An antibody Fv against a eucalyptus sialate O-acetylesterase domain-containing protein

The target was a sialate O-acetylesterase domain-containing protein from Eucalyptus grandis, possibly a single domain of it. The site was made mostly of loops and centred on one stretch rich in charged residues.

Target sequence: MVSRATAAVKSGGTIRALLWYQGESDTVVQADAEAYRTNMEKLIGDIRTDLNSPSLLIIQVALASGEGKFVDTVRSAQLGITLPNVKCVDAKGLDLKRDRLHLTTTSQVRLGSMLADAFLASR

Starting Fv: VH: EVHLVESGGALVKPGGSLKLSCAASGFTKRIPIKSWVRQTPDKRLEWVATIRVKGGPEYYPDSVKGQFTISRDNAKNTLYLQMSSLKSEDTAMYYCSILTIEDETYWGQGTSVTVSS VL: DVLMTQTPLSLPVSLGDQASISCKSSQSLLSSGQNIYFEWYLQKPGQSPKLLVYKITERDSGVPDRFSGSGSGTDFTLKISRVEAEDLGTYYCFQGSKLLWAFGGGTKLEIK

The predicted pose of the binder on its target:
Amino acid sequence: MVSRATAAVKSGGTIRALLWYQGESDTVVQADAEAYRTNMEKLIGDIRTDLNSPSLLIIQVALASGEGKFVDTVRSAQLGITLPNVKCVDAKGLDLKRDRLHLTTTSQVRLGSMLADAFLASR
Amino acid sequence: EVHLVESGGALVKPGGSLKLSCAASGFTKRIPIKSWVRQTPDKRLEWVATIRVKGGPEYYPDSVKGQFTISRDNAKNTLYLQMSSLKSEDTAMYYCSILTIEDETYWGQGTSVTVSS
Amino acid sequence: DVLMTQTPLSLPVSLGDQASISCKSSQSLLSSGQNIYFEWYLQKPGQSPKLLVYKITERDSGVPDRFSGSGSGTDFTLKISRVEAEDLGTYYCFQGSKLLWAFGGGTKLEIK
Repeated sequence: MVSRATAAVKSGGTIRALLWYQGESDTVVQADAEAYRTNMEKLIGDIRTDLNSPSLLIIQVALASGEGKFVDTVRSAQLGITLPNVKCVDAKGLDLKRDRLHLTTTSQVRLGSMLADAFLASR
Repeated sequence: EVHLVESGGALVKPGGSLKLSCAASGFTKRIPIKSWVRQTPDKRLEWVATIRVKGGPEYYPDSVKGQFTISRDNAKNTLYLQMSSLKSEDTAMYYCSILTIEDETYWGQGTSVTVSS
Repeated sequence: DVLMTQTPLSLPVSLGDQASISCKSSQSLLSSGQNIYFEWYLQKPGQSPKLLVYKITERDSGVPDRFSGSGSGTDFTLKISRVEAEDLGTYYCFQGSKLLWAFGGGTKLEIK
């Protein structure tokens, strides 16, 4: 299964940040991997518009793994986004389940800690 | 209870074809990976095909690449192995194997393929 | 392709003995980060193989603690601290770290 996780960090009913870990399926077809940056930048703009939050903090995770061979292409796109108030946390090297795609429970906890650190550093 | 039941094994002549099936039942957890593994008469184990259930590439060792094709029917919870141009060295017990999202491995009891003139 | 070489091919023991099985890979099994997908299986006569150990050291559910796996890189070992009758059979190592998965040739654990 494609790992798709988004989470909102809230305070007092206000969304303070959006945490984004997706892209494993975008590693299968070369065109999808090469389009990832453009598609993600559009998605960020659409989310900020829909939430009336033009500077909403987005914390993206660069992939630890992928379903296809273009993992590095998608990772480069994720690490390369320079939009304002968009940060990237790198999951490379975290421990994976035997399927070589999903993070272990321990690695999910580690990633959560890394995301929290990134959020706190942006306040 | 998890069951994997292989079928379709037969005696075939060299150059022949077979399609093996593996019916799975009793799963309550996701299964990201399914595989075929064969055991030759000398008891050696050889992995021969792997597929991700949710798409992605299929993988084969060079010994069977172009000869075997793995596929699945997720609605029927069934894994297939299409074998063509069979040779005597393809004689083996063929097992299906699954890996669950919780790192569990299950094997069926196998189906026997004999390639002999 | 990665070649997995097991030694010994046959390991006669008395019940209660310690047993040690070696598996060597032709290439280092290091993958991204610290993920090494190396496993041990036991096959008893008339049965399919069953997982004993995954990720080098992790025992599968229900596997007794007398089984321990160790190793790194290219050299891996399975130890059985006190062999019991239910431990007899053929042991196979397996690597899933490199693209083309491979089993070792097997080690038959049998009574002297």

Everything said here about structures and binding comes from computed predictions, not measurements. Binder residues carry HC for the heavy chain or LC for the light chain, and unprefixed residues belong to the target. Numbering is sequential along each chain.

In the starting model, target R98 formed a salt bridge with LC E39 and a hydrogen bond with HC T105, while HC I101 and HC D103 hydrogen-bonded to K97 and R98, respectively. CDR-H1 lay against D99, CDR-L1 followed the backbone from L94 to K97, and CDR-L3 met R100. Each step was compared with the template, meaning the best design up to that point.

1. Predicted engagement of the target by the variant carrying HC G56R, HC E104Q, LC N35V and LC W101Y waned sharply. In the template, LC N35 hydrogen-bonded to the backbone of L94 and L96, which a valine side chain cannot do, and LC W101 rested on R100. The two HC positions only grazed the target. The variant could not be placed reliably, so no single swap could be blamed.

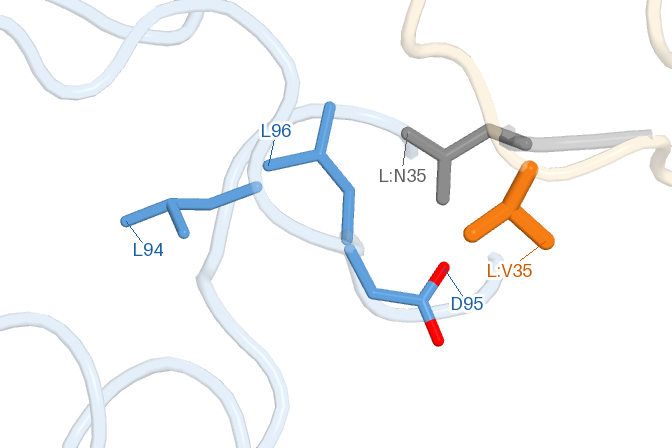
LC N35V near target L94, D95 and L96, with the variant laid onto the earlier pose (old side chain gray, new one orange, target residues blue). The close-ups each come from a single predicted structure, whose polar contacts are dashed; some don't hold up in repeat predictions, and the text doesn't count them.

2. For LC S97R, the computed binding verdict was neutral, and the template stayed. Serine and arginine alike only brushed R100 from this CDR-L3 position, so the added charge found no partner. Elsewhere, packing gained at E67 and R100 came with packing lost at R98 and R100.

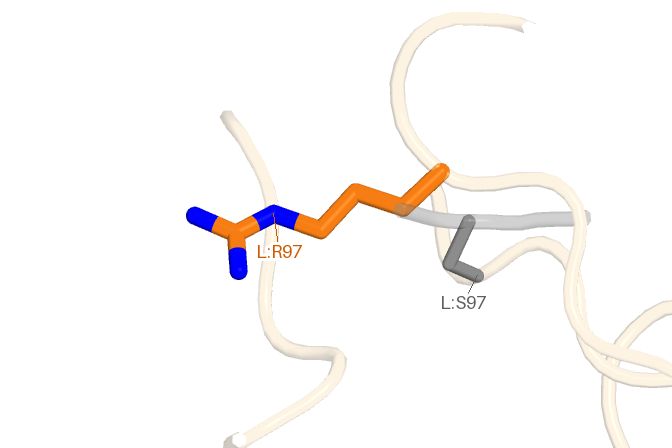
LC S97R, with no target residue close enough to be drawn.

3. With HC P32I, HC G56D, HC D103Y and LC G96W, the modelled association seemed to deteriorate severely. HC D103 had packed against K97 and R98 and hydrogen-bonded to R98 through both backbone and side chain, while the backbone of LC G96 had bonded to R100. Large rings at these close contacts may have crowded the target loop, but with four swaps and no trustworthy pose, that remained a guess.

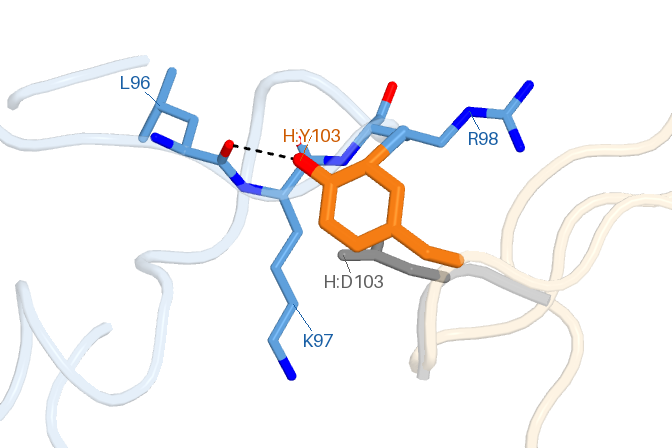
HC D103Y beside target L96, K97 and R98.

4. The LC G33N variant was predicted to be a better binder than the template, and replaced it. The CDR-L1 glycine had scarcely reached G93, whereas asparagine lay against L96. LC Q34 also gained packing on G93 and LC K55 on R98, although HC L99 came away from D99. A modest side chain probably let CDR-L1 cover more of the target loop.

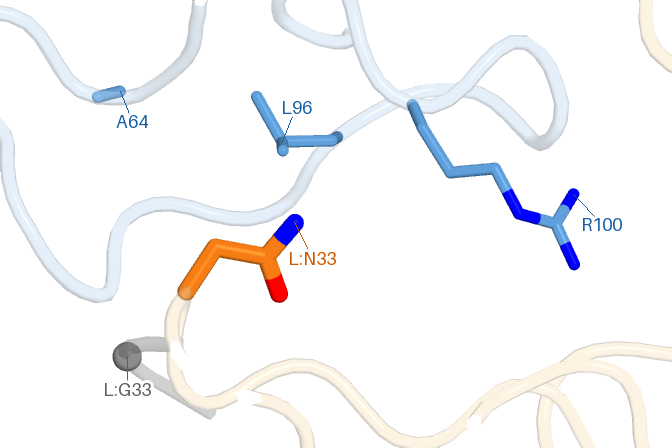
LC G33N with target A64, L96 and R100, the old binder laid onto the new pose.

5. Engagement by the LC W101M variant weakened in the prediction. The CDR-L3 tryptophan had packed against R100, which methionine hardly touched. R100 now sat near the like charge of HC R52, and LC N35 lost its hold on L96. A flat aromatic ring may have supported this corner of the interface better than a flexible chain.

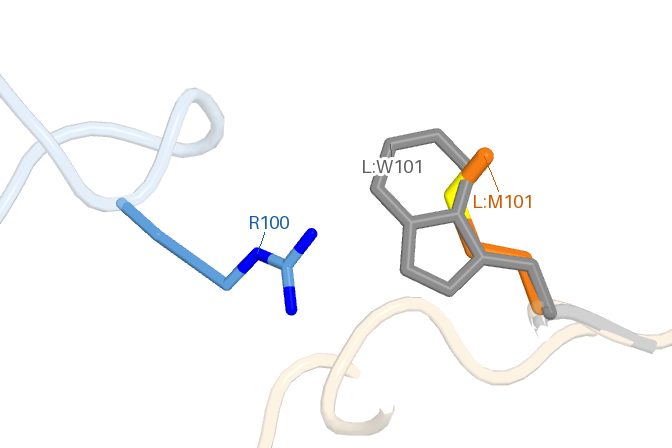
LC W101M near target R100, the old binder laid onto the new pose.

6. For HC P32T, the predicted verdict was favorable, and the swap was carried forward. Proline and threonine both packed against D99 from CDR-H1. HC L99 regained its contact with D99, while LC K55 lost its packing on R98. A small hydroxyl-bearing residue is a plausible neighbor for an aspartate, but no new hydrogen bond appeared in this model, so the contacts explained the gain only partly.

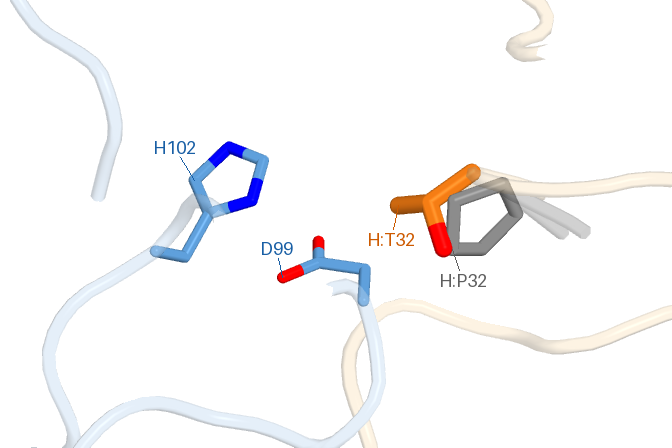
HC P32T beside target D99 and H102.

7. With HC K54R, HC G56S, HC P57Y and LC Y37E, the computed association seemed to deteriorate. HC R54 gained a salt bridge to E67, but the backbone hydrogen bond from HC G56 to E67 disappeared, and HC Y57 remained peripheral. LC E37 kept the tyrosine's contact with R100 but not with R98, and HC E102 lost a salt bridge to K97. Together, the losses apparently outweighed the new charge pair.

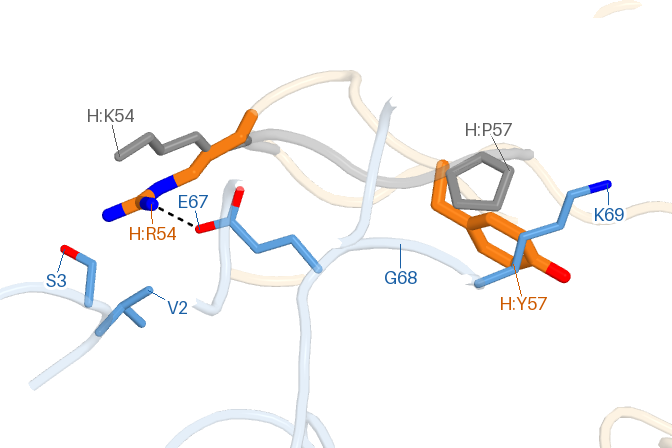
HC K54R and HC P57Y with target V2, S3, E67, G68 and K69.

8. The variant with HC K54E and LC N35F was modelled as a better binder and became the template. HC position 54 stayed at the fringe despite its reversed charge. LC F35 gave up the asparagine's hydrogen bonds to the L94 and L96 backbone and leaned on D95. Elsewhere, HC T32 bonded to D99, LC S31 bonded to R100 and HC P57 reached V28 on a helix, though some LC packing was lost. The benefit may have come from this wider resettling, and neither swap could be credited alone.

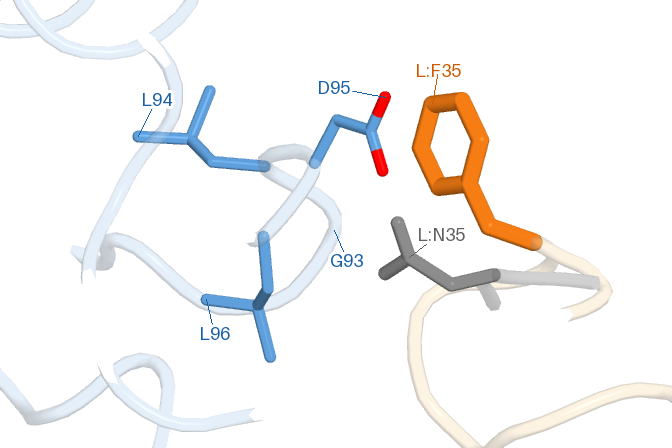
LC N35F alongside target G93, L94, D95 and L96.

9. Predicted engagement by the HC G55S and LC Y37F variant persisted essentially unchanged, so the pair was not kept. HC S55 made a hydrogen bond to E67, which glycine had only skimmed. LC F37 preserved the ring's packing on L96 and R100 but, lacking the hydroxyl, lost the hydrogen bonds to D95 and the L96 backbone. Gains and losses may have cancelled.

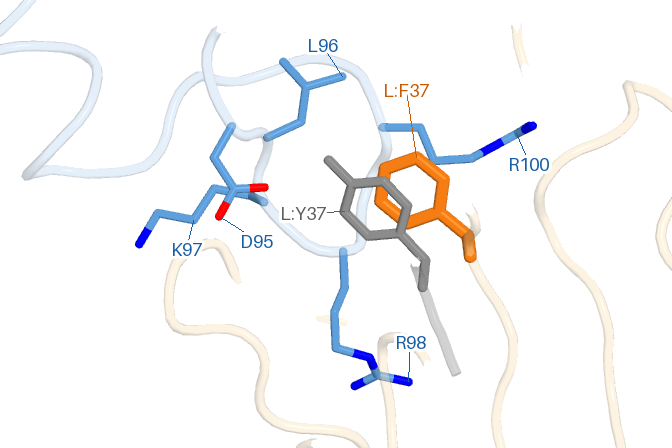
LC Y37F among target D95, L96, K97, R98 and R100.

10. For LC W101F, the modelled verdict was neutral, and tryptophan stayed. In this template it had no persistent target contact, and neither did phenylalanine. That fitted the idea that an aromatic ring sufficed here, although methionine had been tried in a different template, one in which this position touched R100.

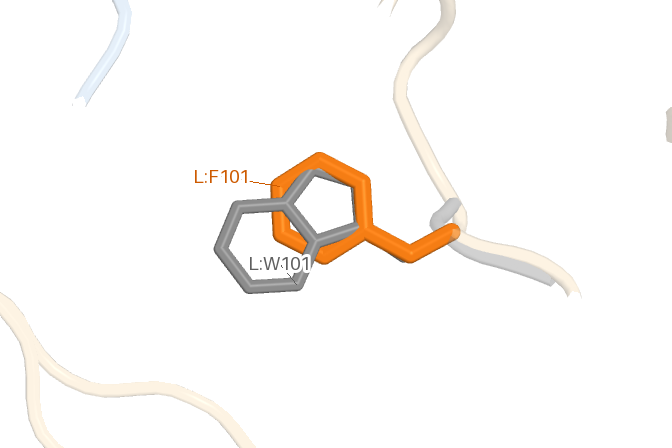
LC W101F, with no target residue near enough to show.

11. With HC Y59S and LC F35G, the predicted association seemed to worsen. Glycine removed the ring that had rested on D95, and serine lost the tyrosine's faint contact with E67 and G68. Nearby, LC S31 let go of R100 and LC N33 of G93 and L94. These losses suggested a loosened CDR-L1, though the HC swap could also have contributed.

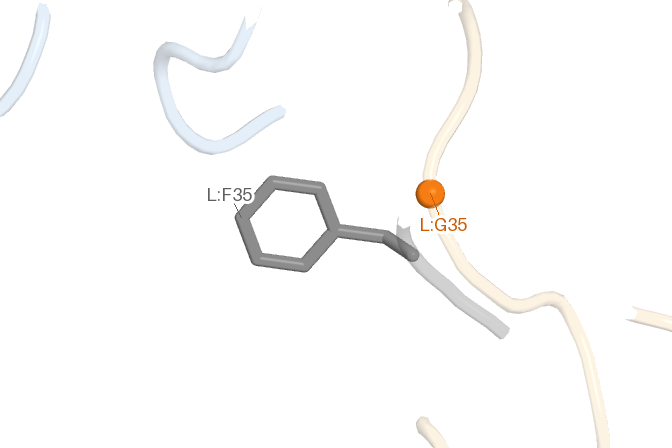
LC F35G, the old binder laid onto the new pose, with no target residue close enough to be drawn.

12. The LC L99M variant was computed to be about as good a binder as the template, which was retained. Leucine at this CDR-L3 position made no lasting contact, and methionine only grazed R100. Exchanging similar hydrophobic residues at the margin apparently mattered little.

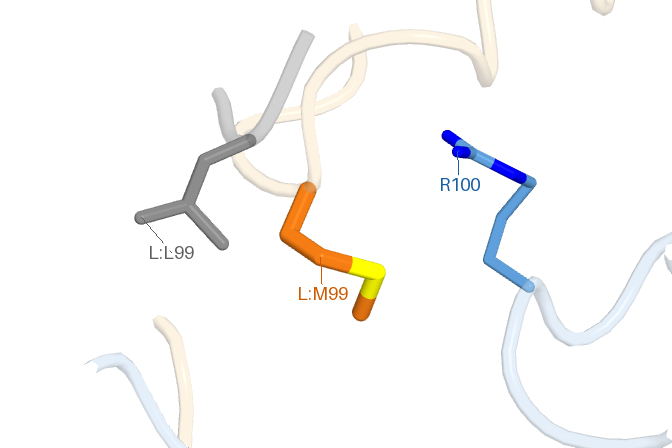
LC L99M near target R100.

13. Modelled engagement by the variant with HC P57V, HC T105E, LC F35Q and LC Y37F intensified, and all four swaps entered the template. HC E105 turned a hydrogen bond to R98 into a salt bridge, joining LC E39 at that arginine. HC V57 kept the contact with V28 and added E67. LC Q35 still packed on D95, but also lay against L96 and hydrogen-bonded to its backbone, perhaps making up for the hydroxyl missing from LC F37. Some contacts went, including a bond from LC Y41 to R98, and the individual contributions could not be separated.

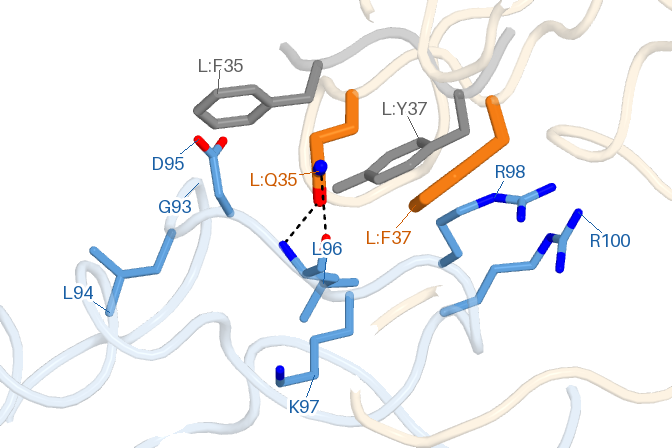
LC Y37F and LC F35Q along target G93 to R98 and R100.

14. For HC E54K, HC L99V, HC I101V and LC K55L, the predicted verdict was strongly unfavorable. HC L99 had packed against R98 and D99, but the shorter valine scarcely reached R98. HC V101 kept its backbone bond to K97 and its contact with H102, yet no longer packed on K97. LC L55 lost the lysine's bond to the L96 backbone, and HC position 54 moved from M1 to E67. Thinning several contacts around the central loop at once was the likeliest cause.

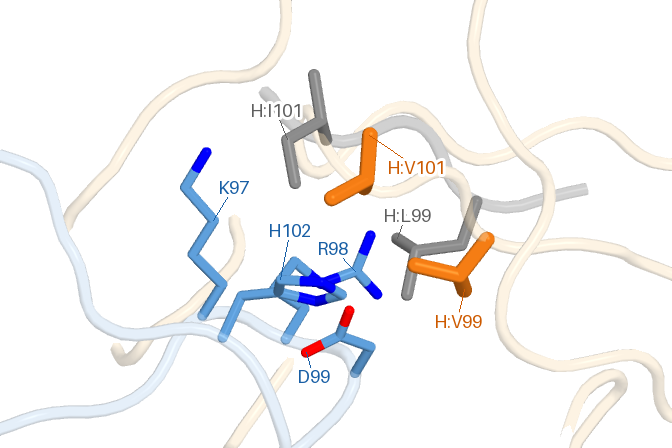
HC I101V and HC L99V with target K97, R98, D99 and H102.

15. With HC E54W and HC D103Q, association seemed to deteriorate in the model. Tryptophan kept the glutamate's contact with M1 and added H102. HC Q103 still packed on K97 and R98 and bonded to the R98 backbone, but the hydrogen bond from its own backbone was gone. The shorter aspartate may have seated CDR-H3 better, although a cost from the bulky tryptophan could not be excluded.

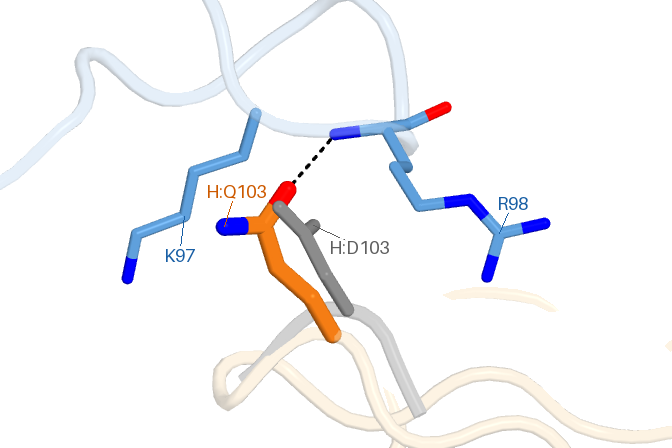
HC D103Q beside target K97 and R98.

16. The variant with HC L99Y, HC E102W, HC D103A and HC E105Y was predicted to be a far worse binder than the template. The swaps stripped three acidic side chains from CDR-H3, including the salt-bridge partner of R98, and introduced three large rings. That chemistry probably suited the basic K97 and R98 poorly, but no dependable pose emerged to show how.

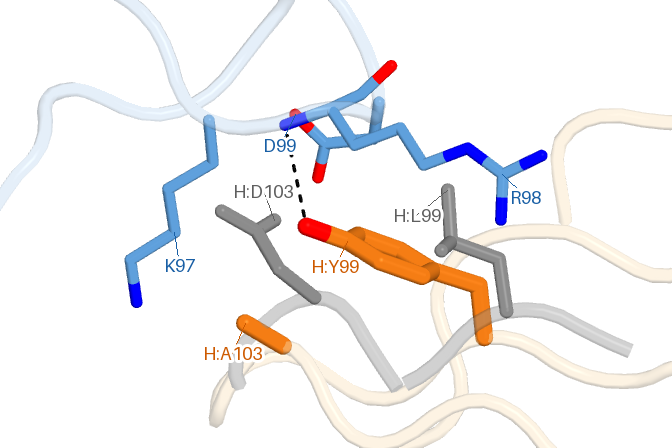
HC L99Y and HC D103A with target K97, R98 and D99.

The best design overall came from step 13. It differed from the start by HC P32T, HC K54E, HC P57V, HC T105E, LC G33N, LC N35Q and LC Y37F, and was predicted to bind far better, with a confidently modelled interface.

Final Fv: VH: EVHLVESGGALVKPGGSLKLSCAASGFTKRITIKSWVRQTPDKRLEWVATIRVEGGVEYYPDSVKGQFTISRDNAKNTLYLQMSSLKSEDTAMYYCSILTIEDEEYWGQGTSVTVSS VL: DVLMTQTPLSLPVSLGDQASISCKSSQSLLSSNQQIFFEWYLQKPGQSPKLLVYKITERDSGVPDRFSGSGSGTDFTLKISRVEAEDLGTYYCFQGSKLLWAFGGGTKLEIK

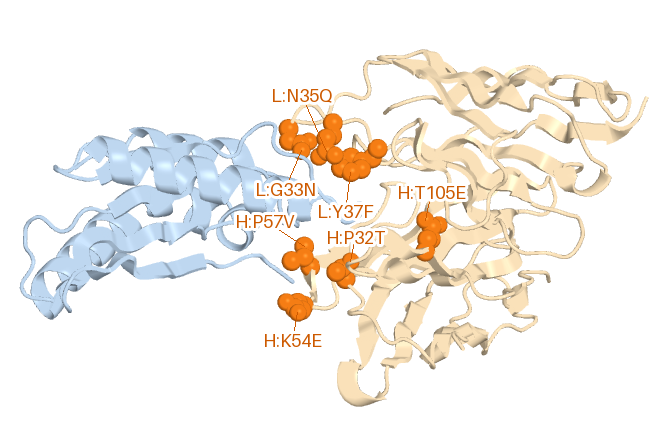
The whole final complex, target pale blue and binder pale orange, with side chains that differ from the start as orange spheres.

The predictions favored a binder that enclosed the target loop from L94 to H102, above all R98. That meant acids at LC 39 and HC 105 to pair with the arginine, aspartate at HC 103 to bond to its backbone, and full-length aliphatic side chains, HC L99 and HC I101, to pack alongside. D99 was suited by a small polar threonine at HC 32. The stretch from L94 to L96 was served by hydrogen-bonding side chains at LC 33 and LC 55, and by a substantial residue at LC 35, either phenylalanine or glutamine. Aromatic rings at LC 37 and LC 101 lay against R100, while HC V57 extended the interface to V28 and E67.

The predictions disfavored methionine at LC 101. Less certainly, because those swaps came in groups, they also argued against shortening the CDR-H3 hydrophobic residues, trading that loop's acids for bulky rings, enlarging LC G96, or cutting LC 35 down to glycine. Extra polar contacts to E67 brought no net predicted gain when contacts with the central loop were lost alongside them.